Scientist: The target is a sensor of an ECF-type sigma factor from Sphingobacteriaceae. The site is mostly helical, mixing arginines with hydrophobic side chains, and the binder is a nanobody, numbered sequentially along its chain.

The target sequence is MKKWIFSTLLYLSVFVTVPAAAQHENKHIDAVKIEFLTKKLDLSPEEAQKFWPVYHNYQREMISIFKERRRARQLQKEANTPPDELKFETRILETKKRYRKEFQDVLPAQKADLVFPAEREFREWLINQLRERRQHP

The starting nanobody is QVQLVESGGGLVRTGGSLRLSCAASGSTSDIFAFKWYRQAPGLQREWIATILSDDSIMYASSVEGRFTGSRENEETVYLYLNNLEPEDTAVYYCEVFLARTFKTYWGQGTQVTVSS

A model of the two together, with the target as the first chain:
């Protein structure tokens, strides 16, 4: 038997055995976003396998910050005080700067530098779809 | 399939406040936006606010400063109605917009009545 066949099966086994909890945590990455970003970044299958776990971790951290911000806004609203938006904007920026480096570790630099612009483009595309929907009486 | 239930409406005096809720159930993972509308008797449905999945919020000029939207979680949003006037009397509706299908779903509405 060829030794590379065992190595290939080992890689496939490790990838297939990704825990269900990790797949459940990926539920905020919907199929529309995955398709859009894969096409926009021109990800090869090999690049996609390296990219999506890093992107998932980034999304988890961002969602955590957004949840904290929601809670802070709600408490400050109930106390009738302005929310501390600058704190959360700083944390968002710091997280994005850290993950820019992590994307550069798993993608060619040109593709890694397009991740955040492509995210922004995806959001703008969805907002445009929302605006173009007609309201029925 | 998404089902929406609005709640929190009622009778309130001029100058009063209410909190409306919109709770989504069913296939909710794909919701990109929650939208608030109102319809007074004999009038066209009026857009009030849009709450996006990133918590950003847009308001109609007619309610900006008095009404505030917020997001509790992926399935629940609020609309805070402050300094209410009789002209705010309407049925208030919630609508969701799904990113995957571009489909929208509506609730049955909640009545807000503002008395003098």

Colleague: All the structures and binding effects here come from computation, and only experiments could confirm them. Each mutant is compared with the template, the best design so far.

Scientist: What happens with tyrosine in place of both Ser56 in the binder's CDR2 and Phe102 in CDR3?

Colleague: Predicted binding is weaker. One replacement adds a ring and the other a hydroxyl, but neither design has a reliable placement on the target, so contacts cannot explain it.

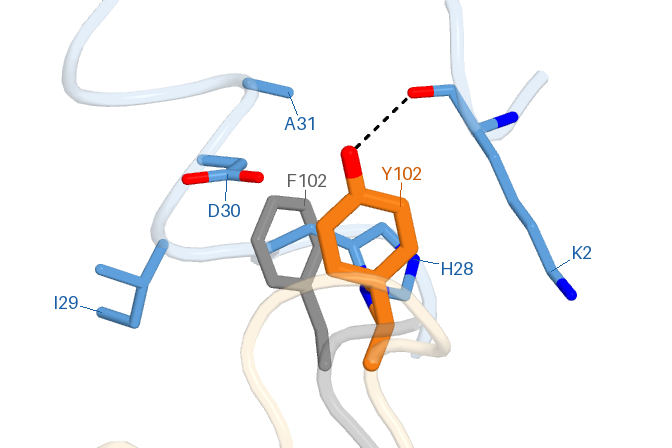
Tyrosine (orange) in place of Phe102 (gray), with the old binder overlaid on the new pose near target His28, Ile29 and Asp30 (blue). The close-ups each come from a single predicted structure, whose polar contacts are dashed; only those that persist from model to model count as bonds in the text.

Scientist: And glutamine in place of Ile57, in CDR2?

Colleague: That mutant comes out behind in the prediction. A branched hydrocarbon becomes a polar amide, though with the docking uncertain, the cause is unclear.

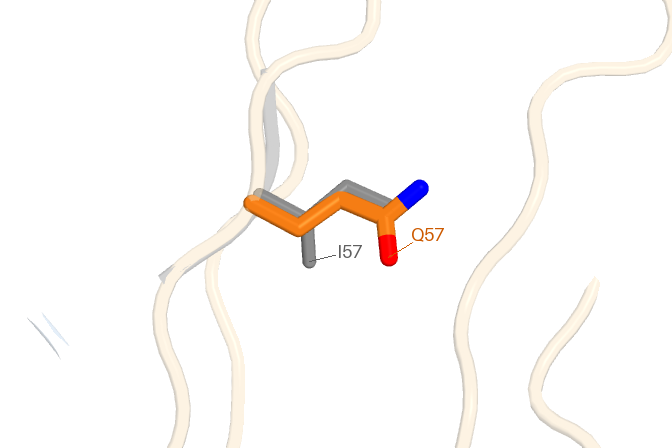
Glutamine in place of Ile57, with no target residue near enough to draw.

Scientist: What about tyrosine in place of Phe102 by itself?

Colleague: Predicted affinity decreases. The extra hydroxyl is unfavorable even alone, but there is no dependable pose to show why.

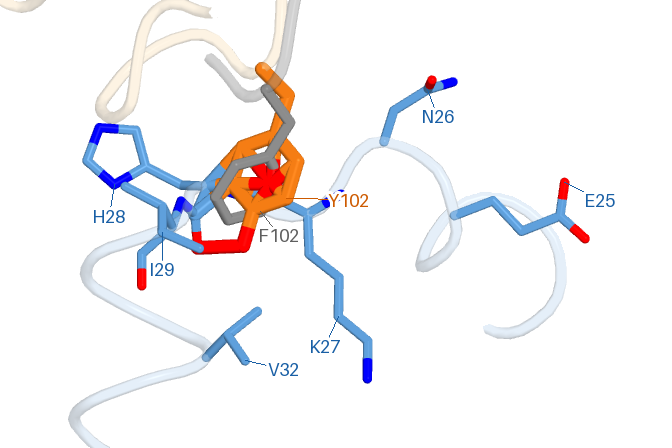
Tyrosine in place of Phe102, overlaid near target Lys27, His28, Ile29 and Val32.

Scientist: How does phenylalanine in place of Leu52 fare in CDR2?

Colleague: It is predicted to weaken binding. The side chain stays hydrophobic and grows bulkier, but what it meets is unresolved. The starting nanobody remains the template.

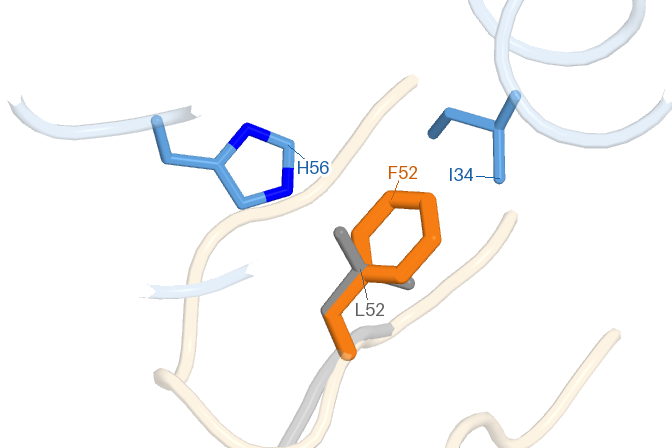
Phenylalanine in place of Leu52, overlaid near target Ile34 and His56.

Scientist: Suppose CDR2 has aspartate in place of Ser53, while CDR3 has valine in place of Ala99 and methionine in place of Phe102?

Colleague: Predicted binding is far stronger, and this becomes the template. The nanobody now takes a well-defined position. Its Asp53 forms a salt bridge with target Arg123, and Val99 rests against target Asp30 and Leu126. Met102 lies against target Trp125 and Gln129, with a backbone hydrogen bond to Arg133. Charge pairing and hydrophobic packing plausibly anchor the two loops, though no single replacement can take the credit.

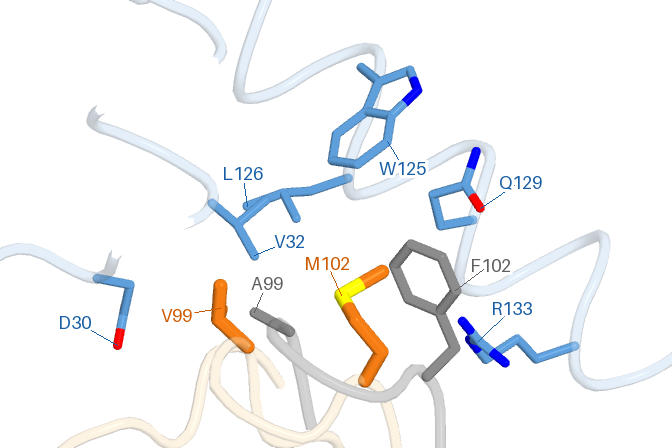
Methionine in place of Phe102 and valine in place of Ala99, with target Asp30, Trp125, Leu126, Gln129 and Arg133.

Scientist: What does tyrosine in place of Met102 do?

Colleague: The modelled interaction gets weaker. Tyrosine still meets target Trp125 and reaches Lys27, but loses the Gln129 contact and the backbone hydrogen bond to Arg133. Binder Val99 also trades target Asp30 for Ile29. A flexible methionine may follow this surface better than a rigid ring.

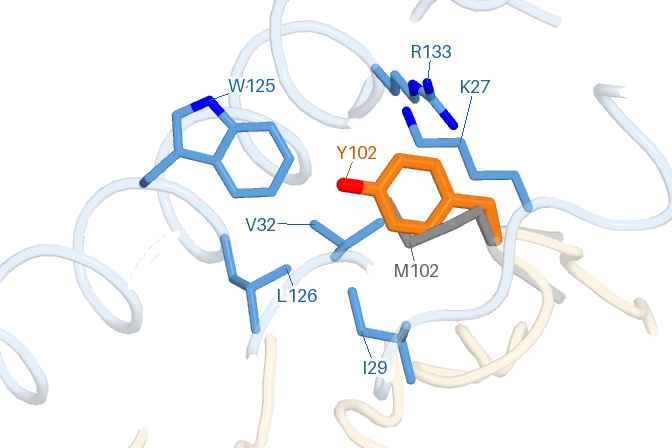
Tyrosine in place of Met102, overlaid near target Lys27, Ile29, Trp125 and Arg133.

Scientist: And serine in place of Arg100, also in CDR3?

Colleague: This mutant comes out ahead in the prediction and is the new template. Either residue only grazes target Asp30, so contacts don't account for the gain. Shedding a positive charge near an arginine-rich site might help.

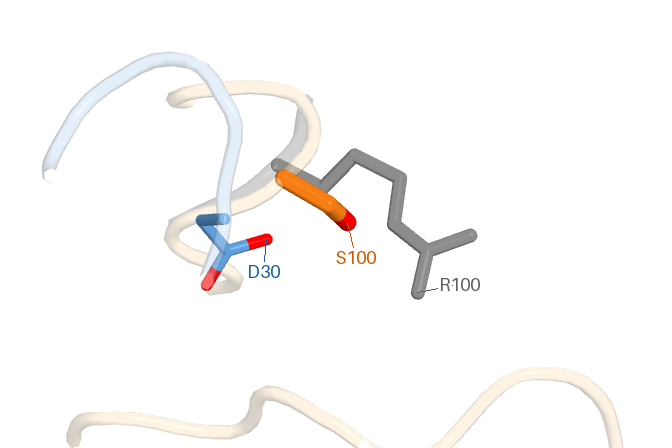
Serine in place of Arg100, beside target Asp30.

Scientist: What about glycine in place of Met102?

Colleague: Predicted affinity decreases sharply. In this template, methionine nestles against target Val32, Trp125, Leu126 and Gln129. Glycine keeps the backbone hydrogen bond to Arg133 but has no side chain to cover that patch, and a new contact between binder Tyr37 and target Arg134 doesn't compensate. The lost packing probably drives the result, perhaps along with a looser loop.

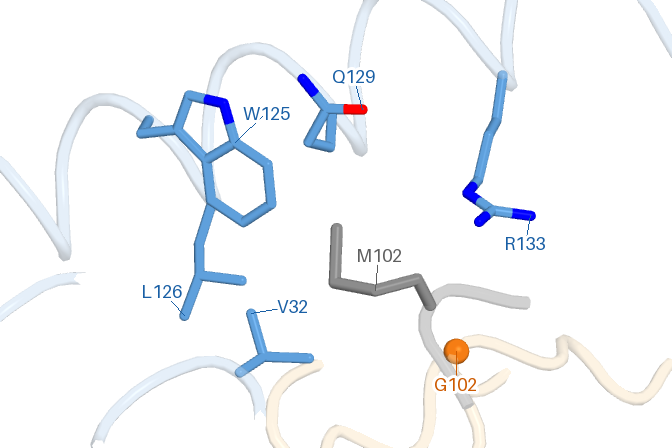
Glycine in place of Met102, with target Val32, Trp125, Leu126, Gln129 and Arg133.

Scientist: Take glutamate in place of Asp53, alanine in place of Val99 and phenylalanine in place of Met102.

Colleague: That combination comes out far behind in the prediction. Glutamate preserves the salt bridge to target Arg123, while alanine keeps target Leu126 but loses Asp30. Phenylalanine covers much of methionine's patch and leans on target Arg133, yet misses Val32. Binder Lys35 also loses its hydrogen bond to the backbone of target Leu130. Restoring the original CDR3 residues may spoil the fit, but the longer acid could contribute too.

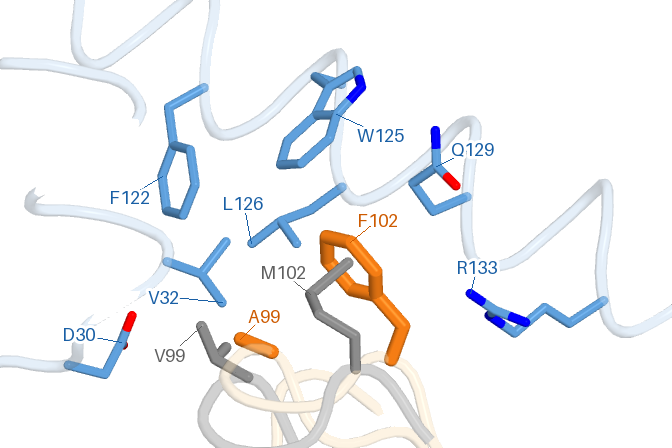
Phenylalanine in place of Met102 and alanine in place of Val99, with target Asp30, Val32, Trp125, Leu126 and Arg133.

Scientist: What of aspartate in place of Ser29 and glutamine in place of Phe32 in CDR1, plus methionine in place of Thr50 in CDR2?

Colleague: Predicted binding is much weaker. The template's Phe32 sits against target Arg123, Leu126, Ile127 and Leu130, a largely greasy surface suited to its ring. In the mutant the nanobody shifts, and glutamine hydrogen bonds to target Gln59 instead. Position 29 switches its backbone hydrogen bond from target Lys27 to Lys67. Binder Met50 gains packing against target Ile29 and Leu130, but Met102 loses target Leu126 and Gln129. The new contacts seem a poor exchange for the old.

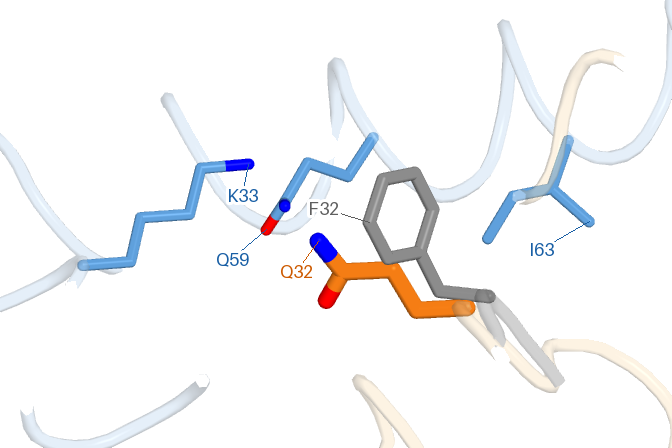
Glutamine in place of Phe32, overlaid near target Lys33, Gln59 and Ile63.

Scientist: And histidine in place of Thr28, in CDR1?

Colleague: Predicted affinity is essentially unchanged, so the template keeps threonine. Neither residue makes lasting contact with the target, which fits the result.

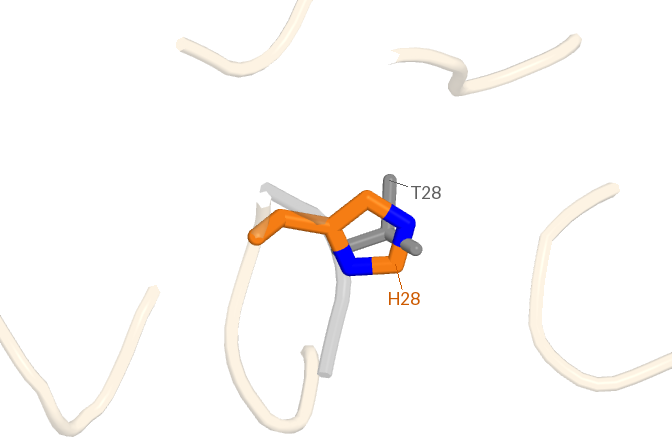
Histidine in place of Thr28, with no target residue close enough to show.

Scientist: How about tyrosine in place of Phe32 with asparagine in place of Asp53?

Colleague: The modelled interaction gets far weaker, and the pose becomes uncertain. Tyrosine would bring a hydroxyl to the hydrophobic patch, and neutral asparagine cannot form a salt bridge with target Arg123. Either could be responsible, despite the similar shapes.

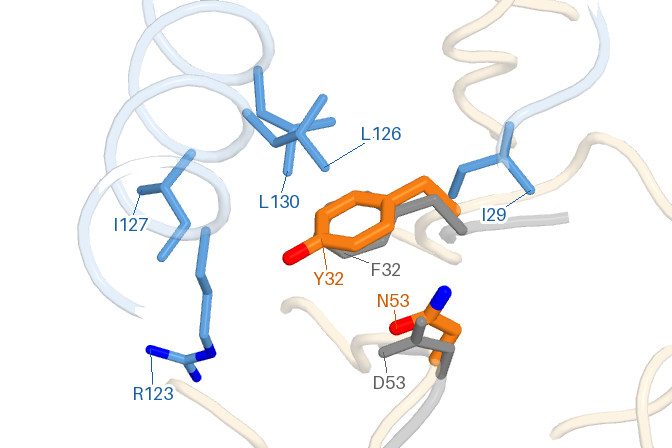
Tyrosine in place of Phe32 and asparagine in place of Asp53, with target Arg123, Leu126, Ile127 and Leu130.

Scientist: What follows from arginine in place of Phe32 and glycine in place of Ser56?

Colleague: They are predicted to weaken binding greatly. Arginine pairs with target Asp30 and lies along Phe122 and Leu126, but approaches the target's positive Lys33. Glycine merely brushes target Arg123, where serine had no stable contact. The nanobody moves, gaining some packing elsewhere but losing its Asp53 salt bridge and its Val99 contacts, which likely outweighs those gains.

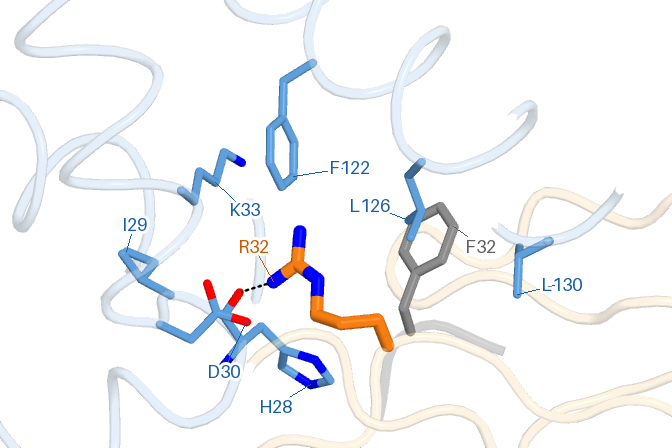
Arginine in place of Phe32, with target Asp30, Lys33, Phe122 and Leu126.

Scientist: Consider lysine in place of the binder's Asp30 in CDR1, asparagine in place of Phe32, and threonine in place of Asp54 in CDR2.

Colleague: Predicted affinity decreases steeply, with no trustworthy pose left. In the template, binder Asp30 lies near the target's own Asp30, so lysine could in principle relieve repulsion. However, the mutant also gives up the Phe32 ring and Asp54, which has a salt bridge to target Arg123 and a backbone hydrogen bond to Arg69. These effects can't be separated.

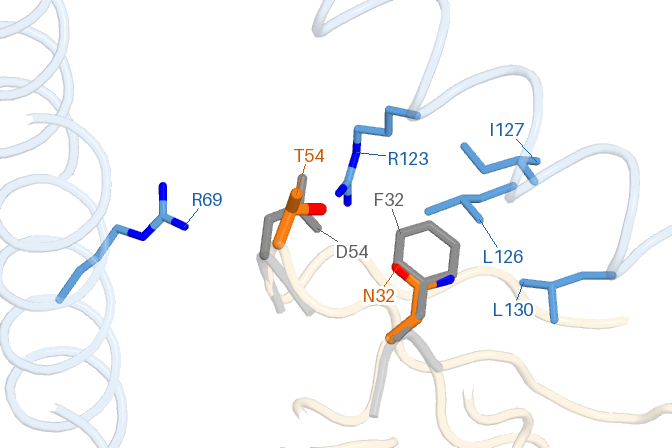
Asparagine in place of Phe32 and threonine in place of Asp54, laid onto the earlier pose near target Arg69, Arg123, Leu126 and Leu130.

Scientist: And glutamine in place of Phe32, tryptophan in place of neighboring Ala33, and aspartate in place of Met102?

Colleague: This mutant falls far behind in the prediction and cannot be placed reliably. Two hydrophobic contact residues turn polar, while tryptophan may crowd the spot where the small alanine meets target Leu130. Any of these could disrupt the fit.

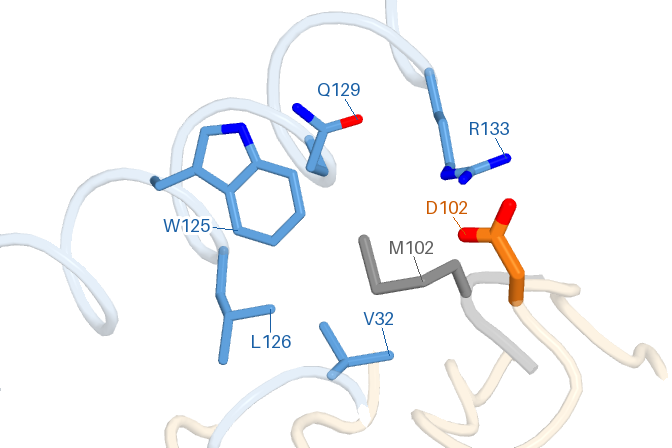
Aspartate in place of Met102, laid onto the earlier pose near target Val32, Trp125, Leu126 and Gln129.

Scientist: What about lysine in place of binder Asp30, with glutamine in place of Leu52 and tryptophan in place of Asp55 in CDR2?

Colleague: Predicted binding is far weaker, and the docking is again unresolved. The template's Leu52 touches target Ile127, and its Asp55 forms a salt bridge with target Arg70. Losing that hydrophobic contact and charge pair is a plausible cause, although lysine may share the blame.

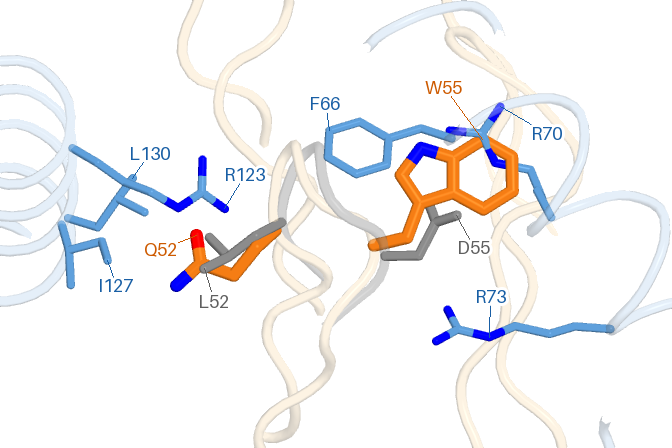
Glutamine in place of Leu52 and tryptophan in place of Asp55, laid onto the earlier pose near target Arg70, Arg73 and Ile127.

Scientist: What happens with glycine in place of Ser29 and, in CDR3, phenylalanine in place of Thr104?

Colleague: Predicted affinity increases, and both replacements enter the template. Threonine hardly reaches target Arg133, whereas phenylalanine presses against both Leu130 and Arg133. Glycine gives up serine's contacts with target Lys27 and just skims target Asp30. Binder Glu95 gains a salt bridge to target Arg133, and binder Phe97 takes over from Val99 against target Leu126. A ring suits leucine and the long arginine side chain, making it an attractive explanation, but glycine's share is unknown.

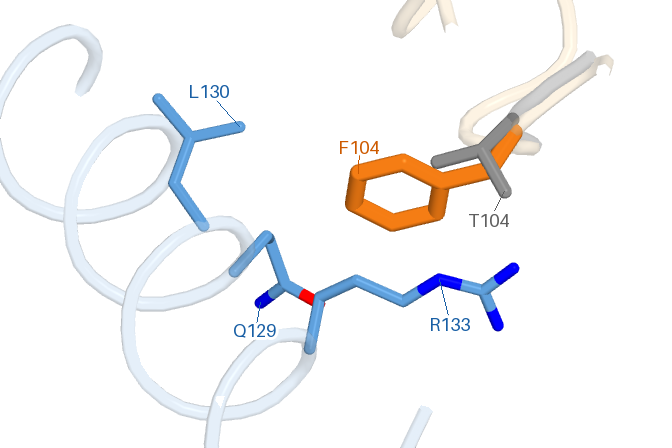
Phenylalanine in place of Thr104, with target Gln129, Leu130 and Arg133.

Scientist: And tyrosine in place of binder Asp30 with tryptophan in place of Phe104?

Colleague: The modelled interaction gets weaker, so neither is kept. Tyrosine removes the like-charge pairing with target Asp30, but also loses the backbone hydrogen bond to it and finds no steady partner. Tryptophan retains target Leu130 and Arg133. Meanwhile binder Val99 leaves target Asp30 and replaces binder Phe97 against target Leu126. The lost hydrogen bond or the larger ring could be at fault.

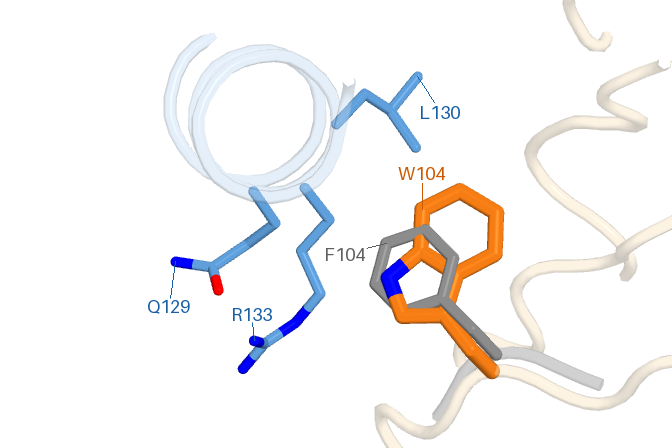
Tryptophan in place of Phe104, with target Gln129, Leu130 and Arg133.

Scientist: Which design is best overall?

Colleague: The nanobody carrying Gly29, Asp53, Val99, Ser100, Met102 and Phe104. Its predicted binding is far stronger than the starting design's, and its interface is modelled with confidence.

Its sequence is QVQLVESGGGLVRTGGSLRLSCAASGSTGDIFAFKWYRQAPGLQREWIATILDDDSIMYASSVEGRFTGSRENEETVYLYLNNLEPEDTAVYYCEVFLVSTMKFYWGQGTQVTVSS

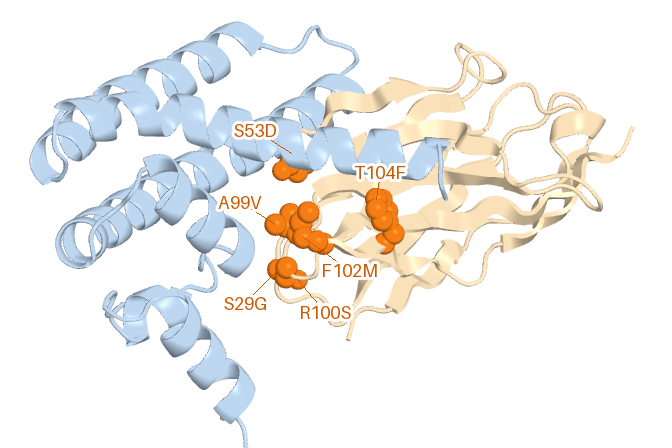
The whole final complex, with the target pale blue, the binder pale orange and side chains that differ from the start as orange spheres.

Scientist: So what does this target want from a binder?

Colleague: The predictions favor a hydrophobic center bordered by acids. Binder Phe32, Ala33, Phe97 and Phe104 cover the helix face around target Leu126 and Leu130, while Val99 meets target Asp30 and Phe122. The clearest single-position evidence is at binder position 102, where flexible, hydrophobic methionine beats both glycine and tyrosine. Nearby, serine is favored over arginine at 100.

Around that center, binder Asp53 and Asp54 pair with target Arg123, Asp55 and framework Glu74 with target Arg70, and Glu95 with target Arg133.

The predictions argue against stripping those CDR2 acids or making the hydrophobic center polar. Every mutant lacking Phe32 falls far behind, although each carries other replacements too. They also discourage chasing a new hydrogen bond or salt bridge at the cost of the pose that holds the other contacts together.